# Shaping a nanobody against an archaeal M23 metallopeptidase

The most distinctive residue of this site was a glutamate, an acid set among phenylalanines and leucines on the strands of an archaeal M23 family metallopeptidase. The binder was a 121-residue nanobody, and a script chose each set of changes and applied it to the running best. All structures and binding effects here were computed, and none was measured in an experiment.

Target sequence: MKKMFWPVPSTKKNVPKSKFKKGFGRNKEGGRFHCGTDILAKYGSNIIAIESGLIKNIFLFTYLELDQFNKYENTYAIAIQHEKGNYALYCELQKPKLKIGQKVKAGQLIGKVGRIFVHKPKHTMLHFEYHSKLPNSTTKWYKGKRPKSLLSSTKYLQCI

Starting nanobody: QVQLVESGGGLVQAGGSLRLSCAASGFTISFSLFRWYRQAPGKEREWVAAINGFPDREYYADSVKGRFTISRDNAKNTVYLQMNSLKPEDTAVYYCNVLTLTQDGEELDYWGQGTQVTVSA

Backbone model:
């Protein structure tokens, strides 16, 4: 009914397949599984809201310090409750200018692609997660123990 | 008020173990980045380990990999550093540090007072 937007407008829509590179449910080392879907995009690429919603949280997402470099770059995440009630996490962003409690419209600029690895400046993306409840702690998907609130971000993105 | 209190330091013989605690108050640790640093006499402070709040990832300096484990307990609002197979080179004051984002969007970079670890030969 309401229009949904591809969240990285500088890229063509191409949803990574589940359980494969960049996709939801891909196997990771140590029996872990990928909790989101990665959309490759250049550092600083615009990120827009897929649907209208309410910003429920903004938090520090990743932080790297390698003992040899004495330099790091922070990334941030925005959790937006979309109108359907589920929570979309837009992760690996530069520091957002938005605030918790702010309403956003579908297609509104909400951030820019950040950078986790200072030594790999071209390894940049939107990491997108989809949840039925707002996460209040670390999300772990380990050896088939998928959290009940963790939804397929791949299936959600395919509906755009 | 934000406060970090380290504890669990002490004197131990080489090959022994200690568990350091960093108890946080004034904020919740679930989305905060915690780091352990150490500073030996006459040396610069060096990074030891870090744990992200989300996603849950642990990072270690090469000098401690396989011997040290960082962890957290959100219910106790506390971060731990389990130190095994200790060497005299590990002797230092150990500091807990937190980097977090307030609801007003300000970054906090806060340090505890430190706890002494001494490893005898």
């Amino acid at each position: 009914m309401k229009k949904m937007f591809w969240p990285v407008p500088s890229t063509k829509k191409n949803v990574p397949k589940s359980k494969f590179k960049k996709g939801f449910g891909r196997n990771k080392e140590g029996g872990r599984f990928h909790c989101g879907t990665d959309i490759l995009a250049k550092y600083g690429s615009n990120i827009i809201a897929i649907e209208s919603g309410l910003i429920k949280n903004i938090f520090l997402f990743t932080y790297l310090e390698l003992d040899q470099f004495n330099k790091y770059e922070n990334t941030y995440a925005i959790a937006i409750q979309h109108e359907k009630g589920n929570y979309a996490l837009y992760c690996e962003l530069q520091k957002p200018k938005l605030k918790i409690g702010q309403k956003v419209k579908a297609g509104q600029l909400i951030g820019k692609v950040g950078r986790i690895f200072v030594h790999k400046p071209k390894h940049t993306m939107l990491h997108f997660e989809y949840h039925s409840k707002l996460p209040n702690s670390t999300t772990k998907w380990y050896k088939g123990k998928r959290p009940k609130s963790l939804l397929s971000s791949t299936k959600y993105l395919q509906c755009i | 008020q934000v406060q970090l209190v380290e504890s669990g330091g002490g004197l131990v013989q080489a090959g022994g173990s200690l568990r350091l605690s960093c108890a946080a108050s004034g904020f919740t640790i679930s989305f905060s980045l915690f780091r352990w640093y150490r500073q030996a006499p006459g040396k610069e402070r060096e990074w030891v380990a870090a744990i992200n709040g989300f996603p849950d990832r642990e990072y270690y300096a090469d000098s401690v990999k396989g011997r040290f484990t960082i962890s957290r307990d959100n219910a106790k609002n506390t971060v731990y550093l389990q130190m095994n197979s200790l060497k005299p080179e590990d002797t230092a004051v150990y500091y807990c540090n937190v980097l977090t984002l307030t609801q007003d969007g300000e970054e906090l970079d806060y340090w505890g007072q430190g706890t002494q670890v001494t490893v005898s030969a």

Numbering runs sequentially along each chain, without an antibody scheme. The glutamate was target E129, and binder F54 in CDR2 initially lay against it and target F59, F61, L89 and T138. CDR1 reached target F59, Y63 and N136, while CDR3 covered target I58, L60 and Y76.

## Candidate 1

With L99->I, L101->V and E107->L applied, binding was predicted to go down. In CDR3, L99 had rested on target L60 and Y63, L101 had covered target I58, F59 and Y76, and E107 had hydrogen-bonded to target N74 and Y76. The variant could not be placed reliably, so its contacts offered no explanation.

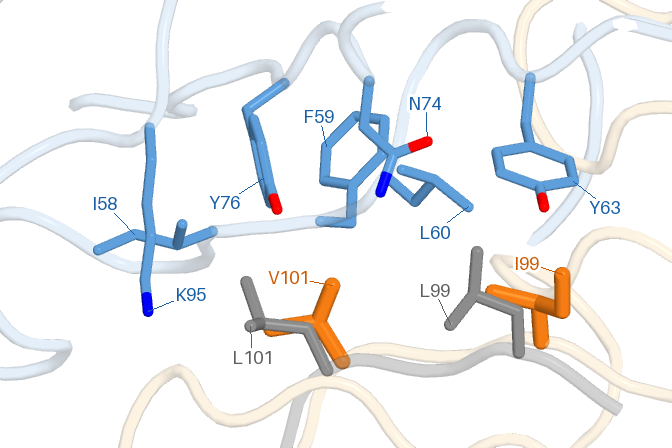
L101->V and L99->I, with old side chains in gray, new ones in orange and target residues, including I58, L60 and Y76, in blue. Here and below, any dashes link polar atoms that lie close in one sampled model; the text counts only contacts that most of the models share.

## Candidate 2

Against the running best, the S30->Y, F31->W and Q103->W variant lost on predicted affinity. In CDR1, S30 had hydrogen-bonded to the backbone of target N136, and F31 had lain against target F59 and N136. Q103 in CDR3 had grazed target I100. Three larger side chains may have been hard to accommodate, though no dependable pose emerged.

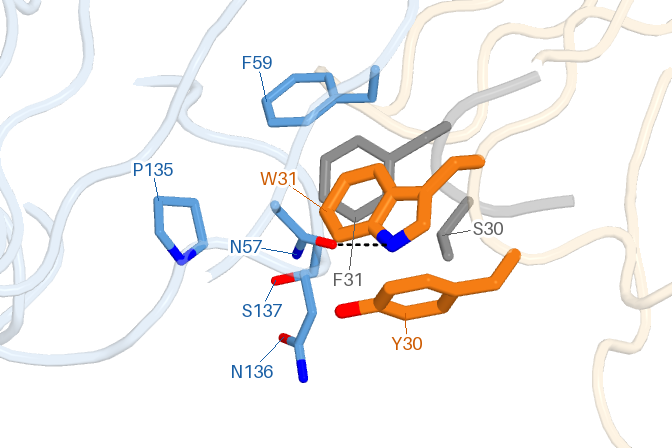
F31->W and S30->Y beside target F59, P135 and N136.

## Candidate 3

S30->Y, R35->K and N52->Y versus the running best: the predicted binding advantage went to the running best. Binder R35 had only brushed target E65 and Y72, as N52 in CDR2 had target F61, T62 and Y63. The new arrangement was uncertain, but tyrosine may have cost binder position 30 its hydrogen bond.

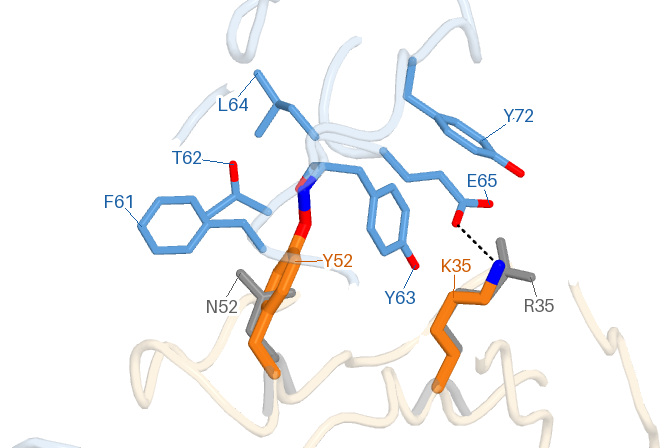
N52->Y and R35->K near target F61, Y63 and E65.

## Candidate 4

When S30->E, R35->D and Y59->H were applied, modelled binding fell steeply. Binder Y59 in CDR2 had leaned on target L64, and no trustworthy pose showed where the replacements went. An aspartate at binder position 35 would have sat near target E65, so charge repulsion was one plausible contributor.

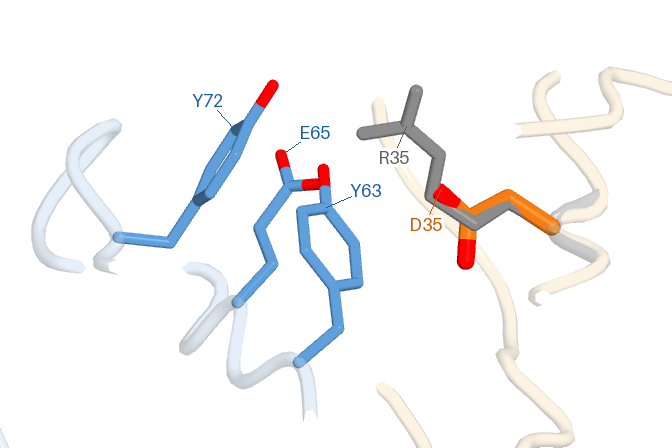
R35->D, laid onto the earlier design's pose, near target Y63, E65 and Y72.

## Candidate 5

Against the running best, the P55->Q and D56->W variant roughly tied on predicted affinity and was not kept. In CDR2, Q55 preserved the proline's contact with target F61 and added a backbone hydrogen bond with target T138. W56 found no stable partner, giving up the aspartate's contact with target T138 and its salt bridge to target K140. Binder F54 took over from G53 in bonding to target T138, and binder R57 moved clear of the like-charged target K28, so gains and losses may have cancelled.

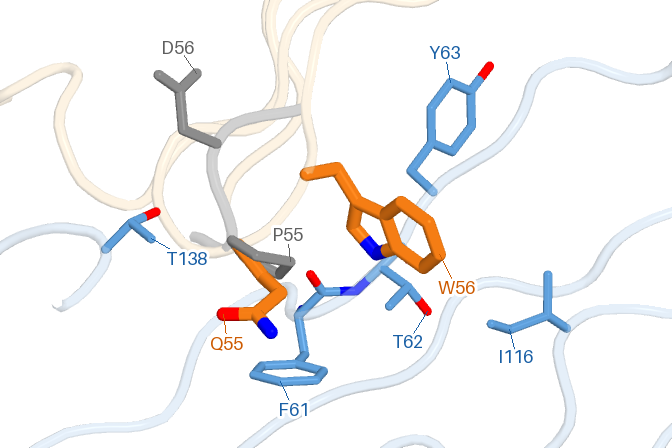
D56->W and P55->Q, with the old binder laid onto the new pose, near target F61, Y63 and T138.

## Candidate 6

S30->K, D56->F and G105->D versus the running best: computed binding favored the running best. The original residues had all made polar links, to target N136, K140 and K95 respectively, the last through the CDR3 backbone. Phenylalanine could not keep the salt bridge, but candidate 5 had lost that too and tied. Without a reliable pose, the cause stayed open.

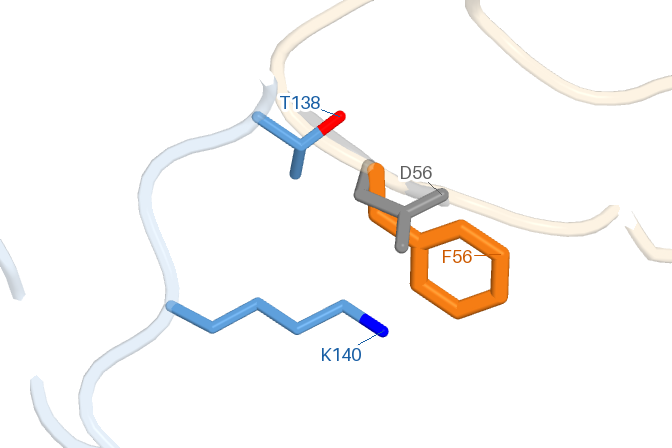
D56->F, laid onto the earlier design's pose, beside target T138 and K140.

## Candidate 7

With F54->Y, Y59->F and L99->I applied, predicted binding went up, and this became the running best. Binder Y54 stayed against target F59 and L89, traded target F61 and T138 for P135 and T139, and hydrogen-bonded to target E129. Tyrosine seemed well suited here, offering a ring to the hydrophobic residues and a hydroxyl to the acid.

Binder F59 lost the contact with target L64, and binder I99 kept target L60 but released Y63. Along the target loop, binder S30 and G53 lost their hydrogen bonds while binder D56 and N74 engaged target S137. The bond to the glutamate was the likeliest source of the gain, though it was not tested alone.

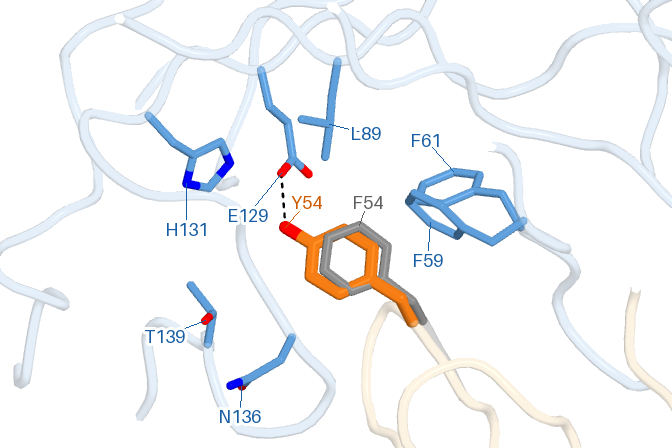
F54->Y among target F59, F61, L89 and E129.

## Candidate 8

Against the running best, the F31->L and P55->I variant lost heavily on predicted affinity. Binder F31 had covered target F59 and N136, and P55 had met target F61. No pose was convincing, but since the proline had been replaced in candidate 5 without net cost, suspicion fell more on the missing aromatic ring.

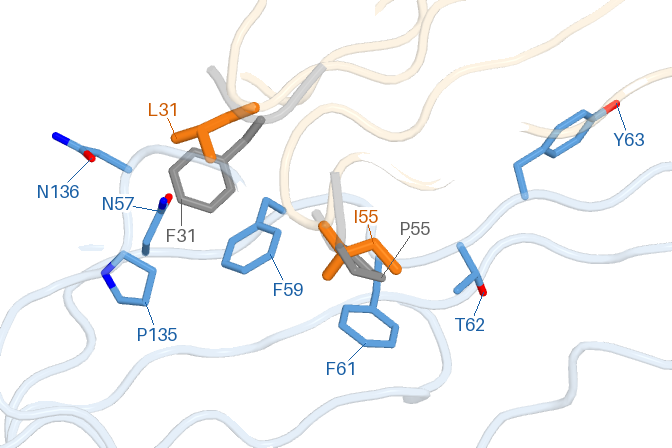
F31->L and P55->I near target F59, F61 and N136.

## Candidate 9

N52->Q, Y54->V and Q103->W versus the running best: a large predicted binding advantage went to the running best. Binder N52 had skimmed target T62, and Q103 had rested on target I100. The variant's placement was unresolved, but valine had neither the reach nor the hydroxyl that let binder Y54 span target L89 and E129.

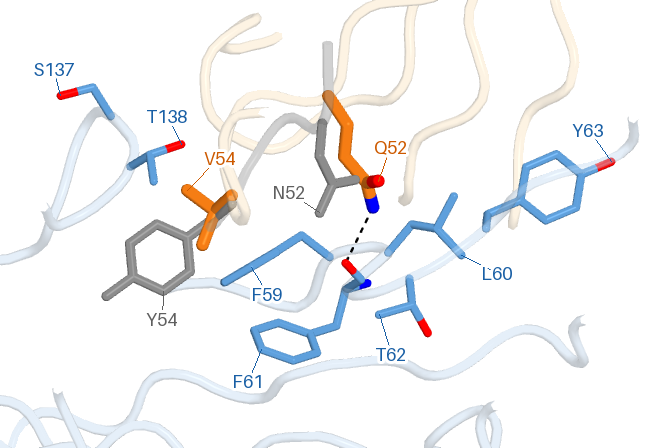
Y54->V and N52->Q near target F59, F61 and T62.

## Candidate 10

Once Y54->W and F59->Y were applied, computed binding went down. Binder W54 lay against target F59, F61 and L89 and made a backbone hydrogen bond with target T62, but no longer met target E129. Binder Y59 touched target L64 and L66, and binder S30 and G53 regained their original hydrogen bonds. A loss despite these additions suggested that pairing with the glutamate mattered more than ring size.

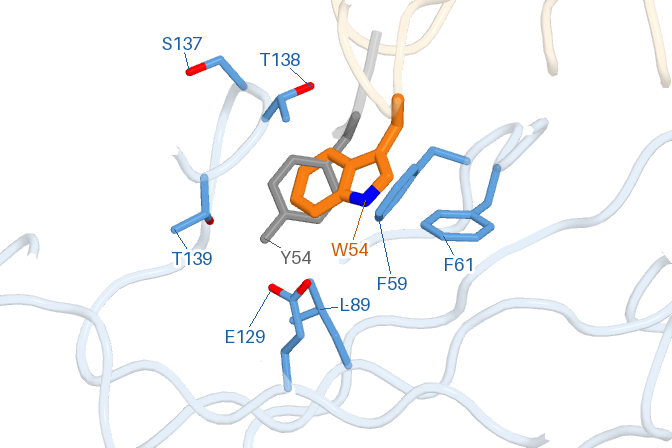
Y54->W among target F59, F61, L89 and E129.

## Candidate 11

Against the running best, the G53->Q and Y54->V variant lost by a wide margin on modelled affinity. Binder G53 had made only glancing contact with target S137. No clear pose emerged, but valine again removed the ring and the partner for target E129, and glutamine may have crowded CDR2.

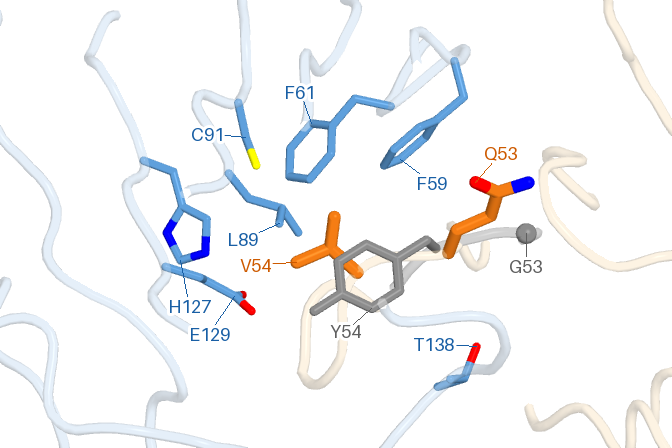
Y54->V and G53->Q near target F61, L89 and E129.

## Candidate 12

F31->H and G53->T versus the running best: predicted binding strongly favored the running best. Histidine would have offered target F59 a smaller, more polar ring, and branched threonine may have strained the binder backbone near target S137. Both ideas remained inferences, as the variant had no well-defined placement.

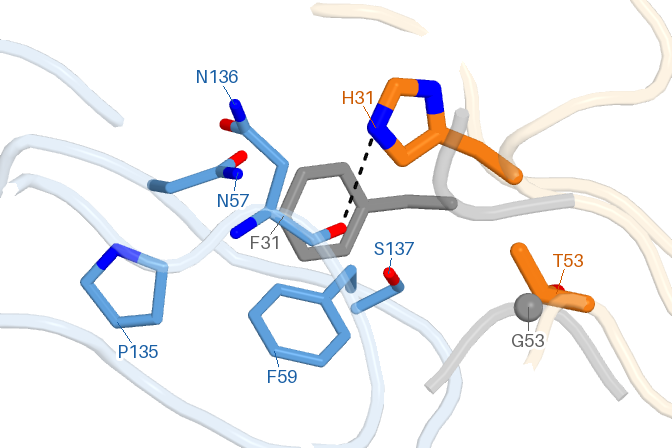
F31->H and G53->T beside target F59, N136 and S137.

## Candidate 13

With L101->V, G105->V and E107->L applied, predicted binding rose, and all three CDR3 changes were carried forward. Binder V101 kept target I58, F59 and Y76 and added L60. Binder V105 exchanged a backbone hydrogen bond to target K95 for contact with target I58, while L107 gave up the bonds to target N74 and Y76 and hardly touched the surface.

Nearby, binder E106 formed a salt bridge with target K95 and Q103 bonded to the backbone of target I100, although binder I99 left target L60. Two of these changes had also been in candidate 1, so their value apparently depended on context, perhaps on V105 resettling the loop.

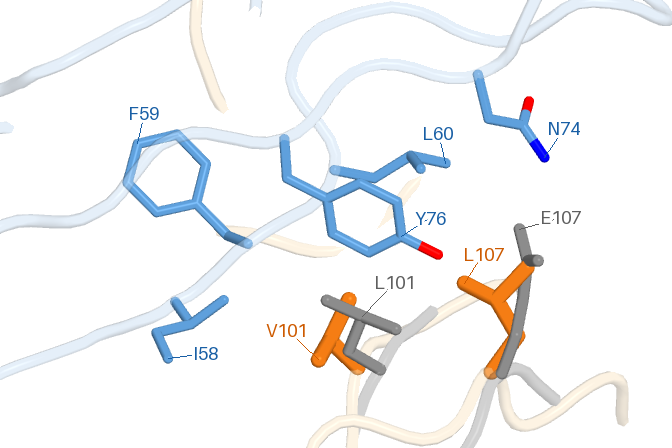
L101->V and E107->L near target I58, L60, N74 and Y76.

## Candidate 14

Against the running best, the F31->L, Y54->T and L107->I variant lost badly on predicted affinity. Binder F31 had by then lain against target F59, L134 and P135, with Y54 sharing target F59 and P135, whereas L107 had been peripheral. The pose was indeterminate, but removing both rings probably weakened the center of the interface.

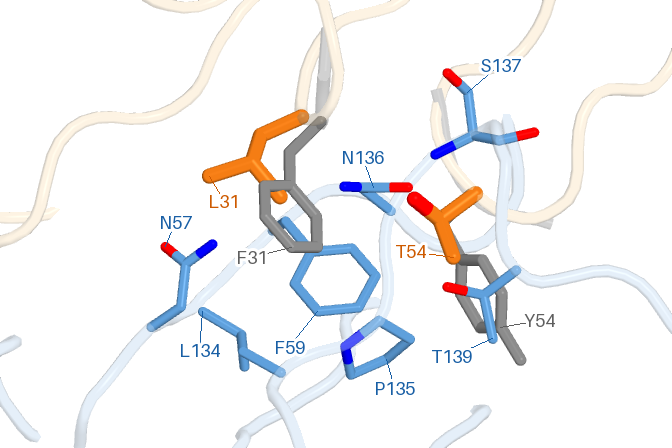
Y54->T and F31->L, laid onto the earlier design's pose, near target F59, L134 and P135.

## Candidate 15

F31->R and Y54->M versus the running best: the running best was far ahead in modelled binding. Arginine would have brought charge to the hydrophobic patch around target F59, and methionine could not donate a hydrogen bond to target E129. No credible pose was available to check either explanation.

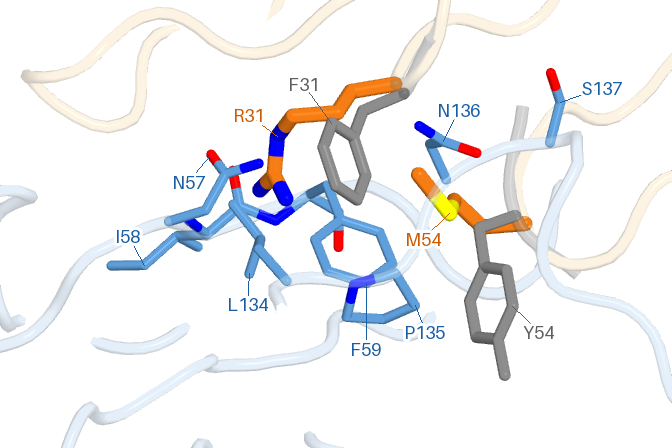
Y54->M and F31->R, laid onto the earlier design's pose, near target F59, P135 and N136.

## Candidate 16

When Y54->F, R57->S and L107->F were applied, predicted binding dropped sharply. Serine should have relieved the like-charge pairing of binder R57 with target R32, but F54 lacked the hydroxyl for target E129, and F107 added bulk near target L60 and Y76. The variant could not be positioned with confidence. Because F54 had been accommodated in the starting design, the hydroxyl may not have explained the whole loss.

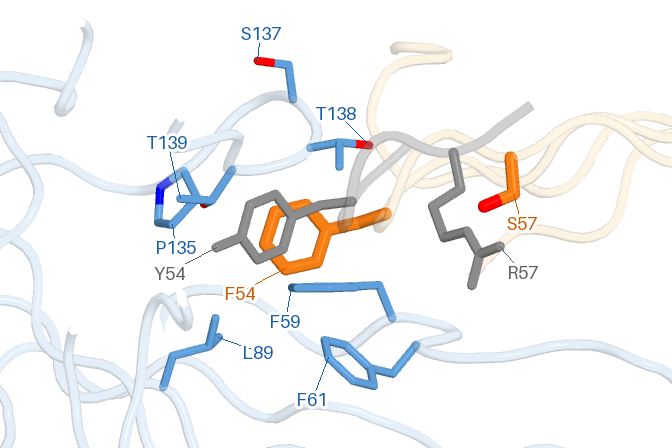
Y54->F and R57->S with target F59, F61, L89 and S137.

## Candidate 17

Against the running best, the S30->D and G53->A variant won on predicted affinity and was kept. Where binder S30 had come to touch the target loop only lightly, D30 lay against target N136 and hydrogen-bonded to both the backbone and side chain of target S137. Binder A53 met target L60, and binder D56 took over the glycine's backbone pairing with target S137 while leaving target K140. Short side chains seemed to fit both positions, though their contributions could not be separated.

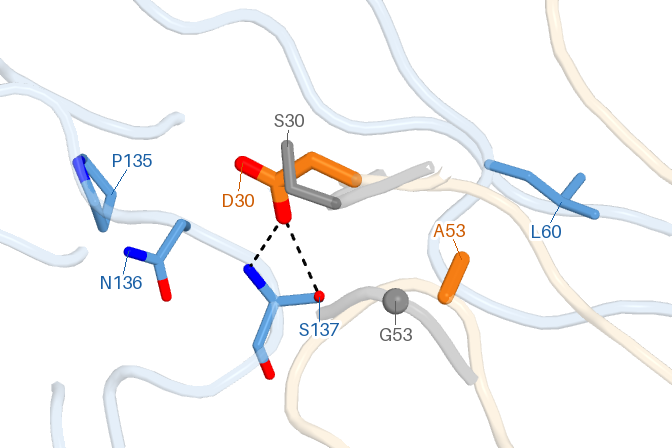
S30->D and G53->A beside target L60, N136 and S137.

## The final design

Candidate 17 was the overall best, predicted to bind far better than the start, with a moderately confident interface. It carried S30->D, G53->A, F54->Y, Y59->F, L99->I, L101->V, G105->V and E107->L.

Final nanobody: QVQLVESGGGLVQAGGSLRLSCAASGFTIDFSLFRWYRQAPGKEREWVAAINAYPDREFYADSVKGRFTISRDNAKNTVYLQMNSLKPEDTAVYYCNVITVTQDVELLDYWGQGTQVTVSA

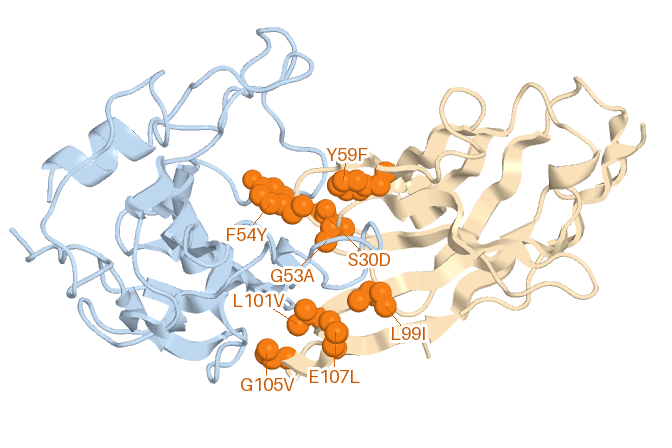
The whole final complex, with the target in pale blue, the binder in pale orange and side chains that differ from the start as orange spheres.

## What this target wanted

The predictions favored two aromatic anchors on the binder: a tyrosine at 54, lying against target F59, F61 and L89 while hydrogen-bonding to E129, and a phenylalanine at 31, covering target F59 and P135. Beside them, they favored a short hydrogen-bond acceptor at binder position 30, facing target S137, and nothing larger than alanine at 53.

In CDR3, compact hydrophobic residues were preferred in combination, with binder I99 on target Y63, V101 on target F59, L60 and Y76, and V105 on target I58. Salt bridges from binder R35 to target E65 and from binder E106 to target K95 added to the modelled interface.

The predictions disfavored candidates that replaced either anchor, even with another ring, put long or bulky residues at binder positions 30, 52 or 53, or set an acid opposite target E65. Every candidate combined several changes, so these preferences were inferred from recurring patterns, most clearly at binder positions 31 and 54.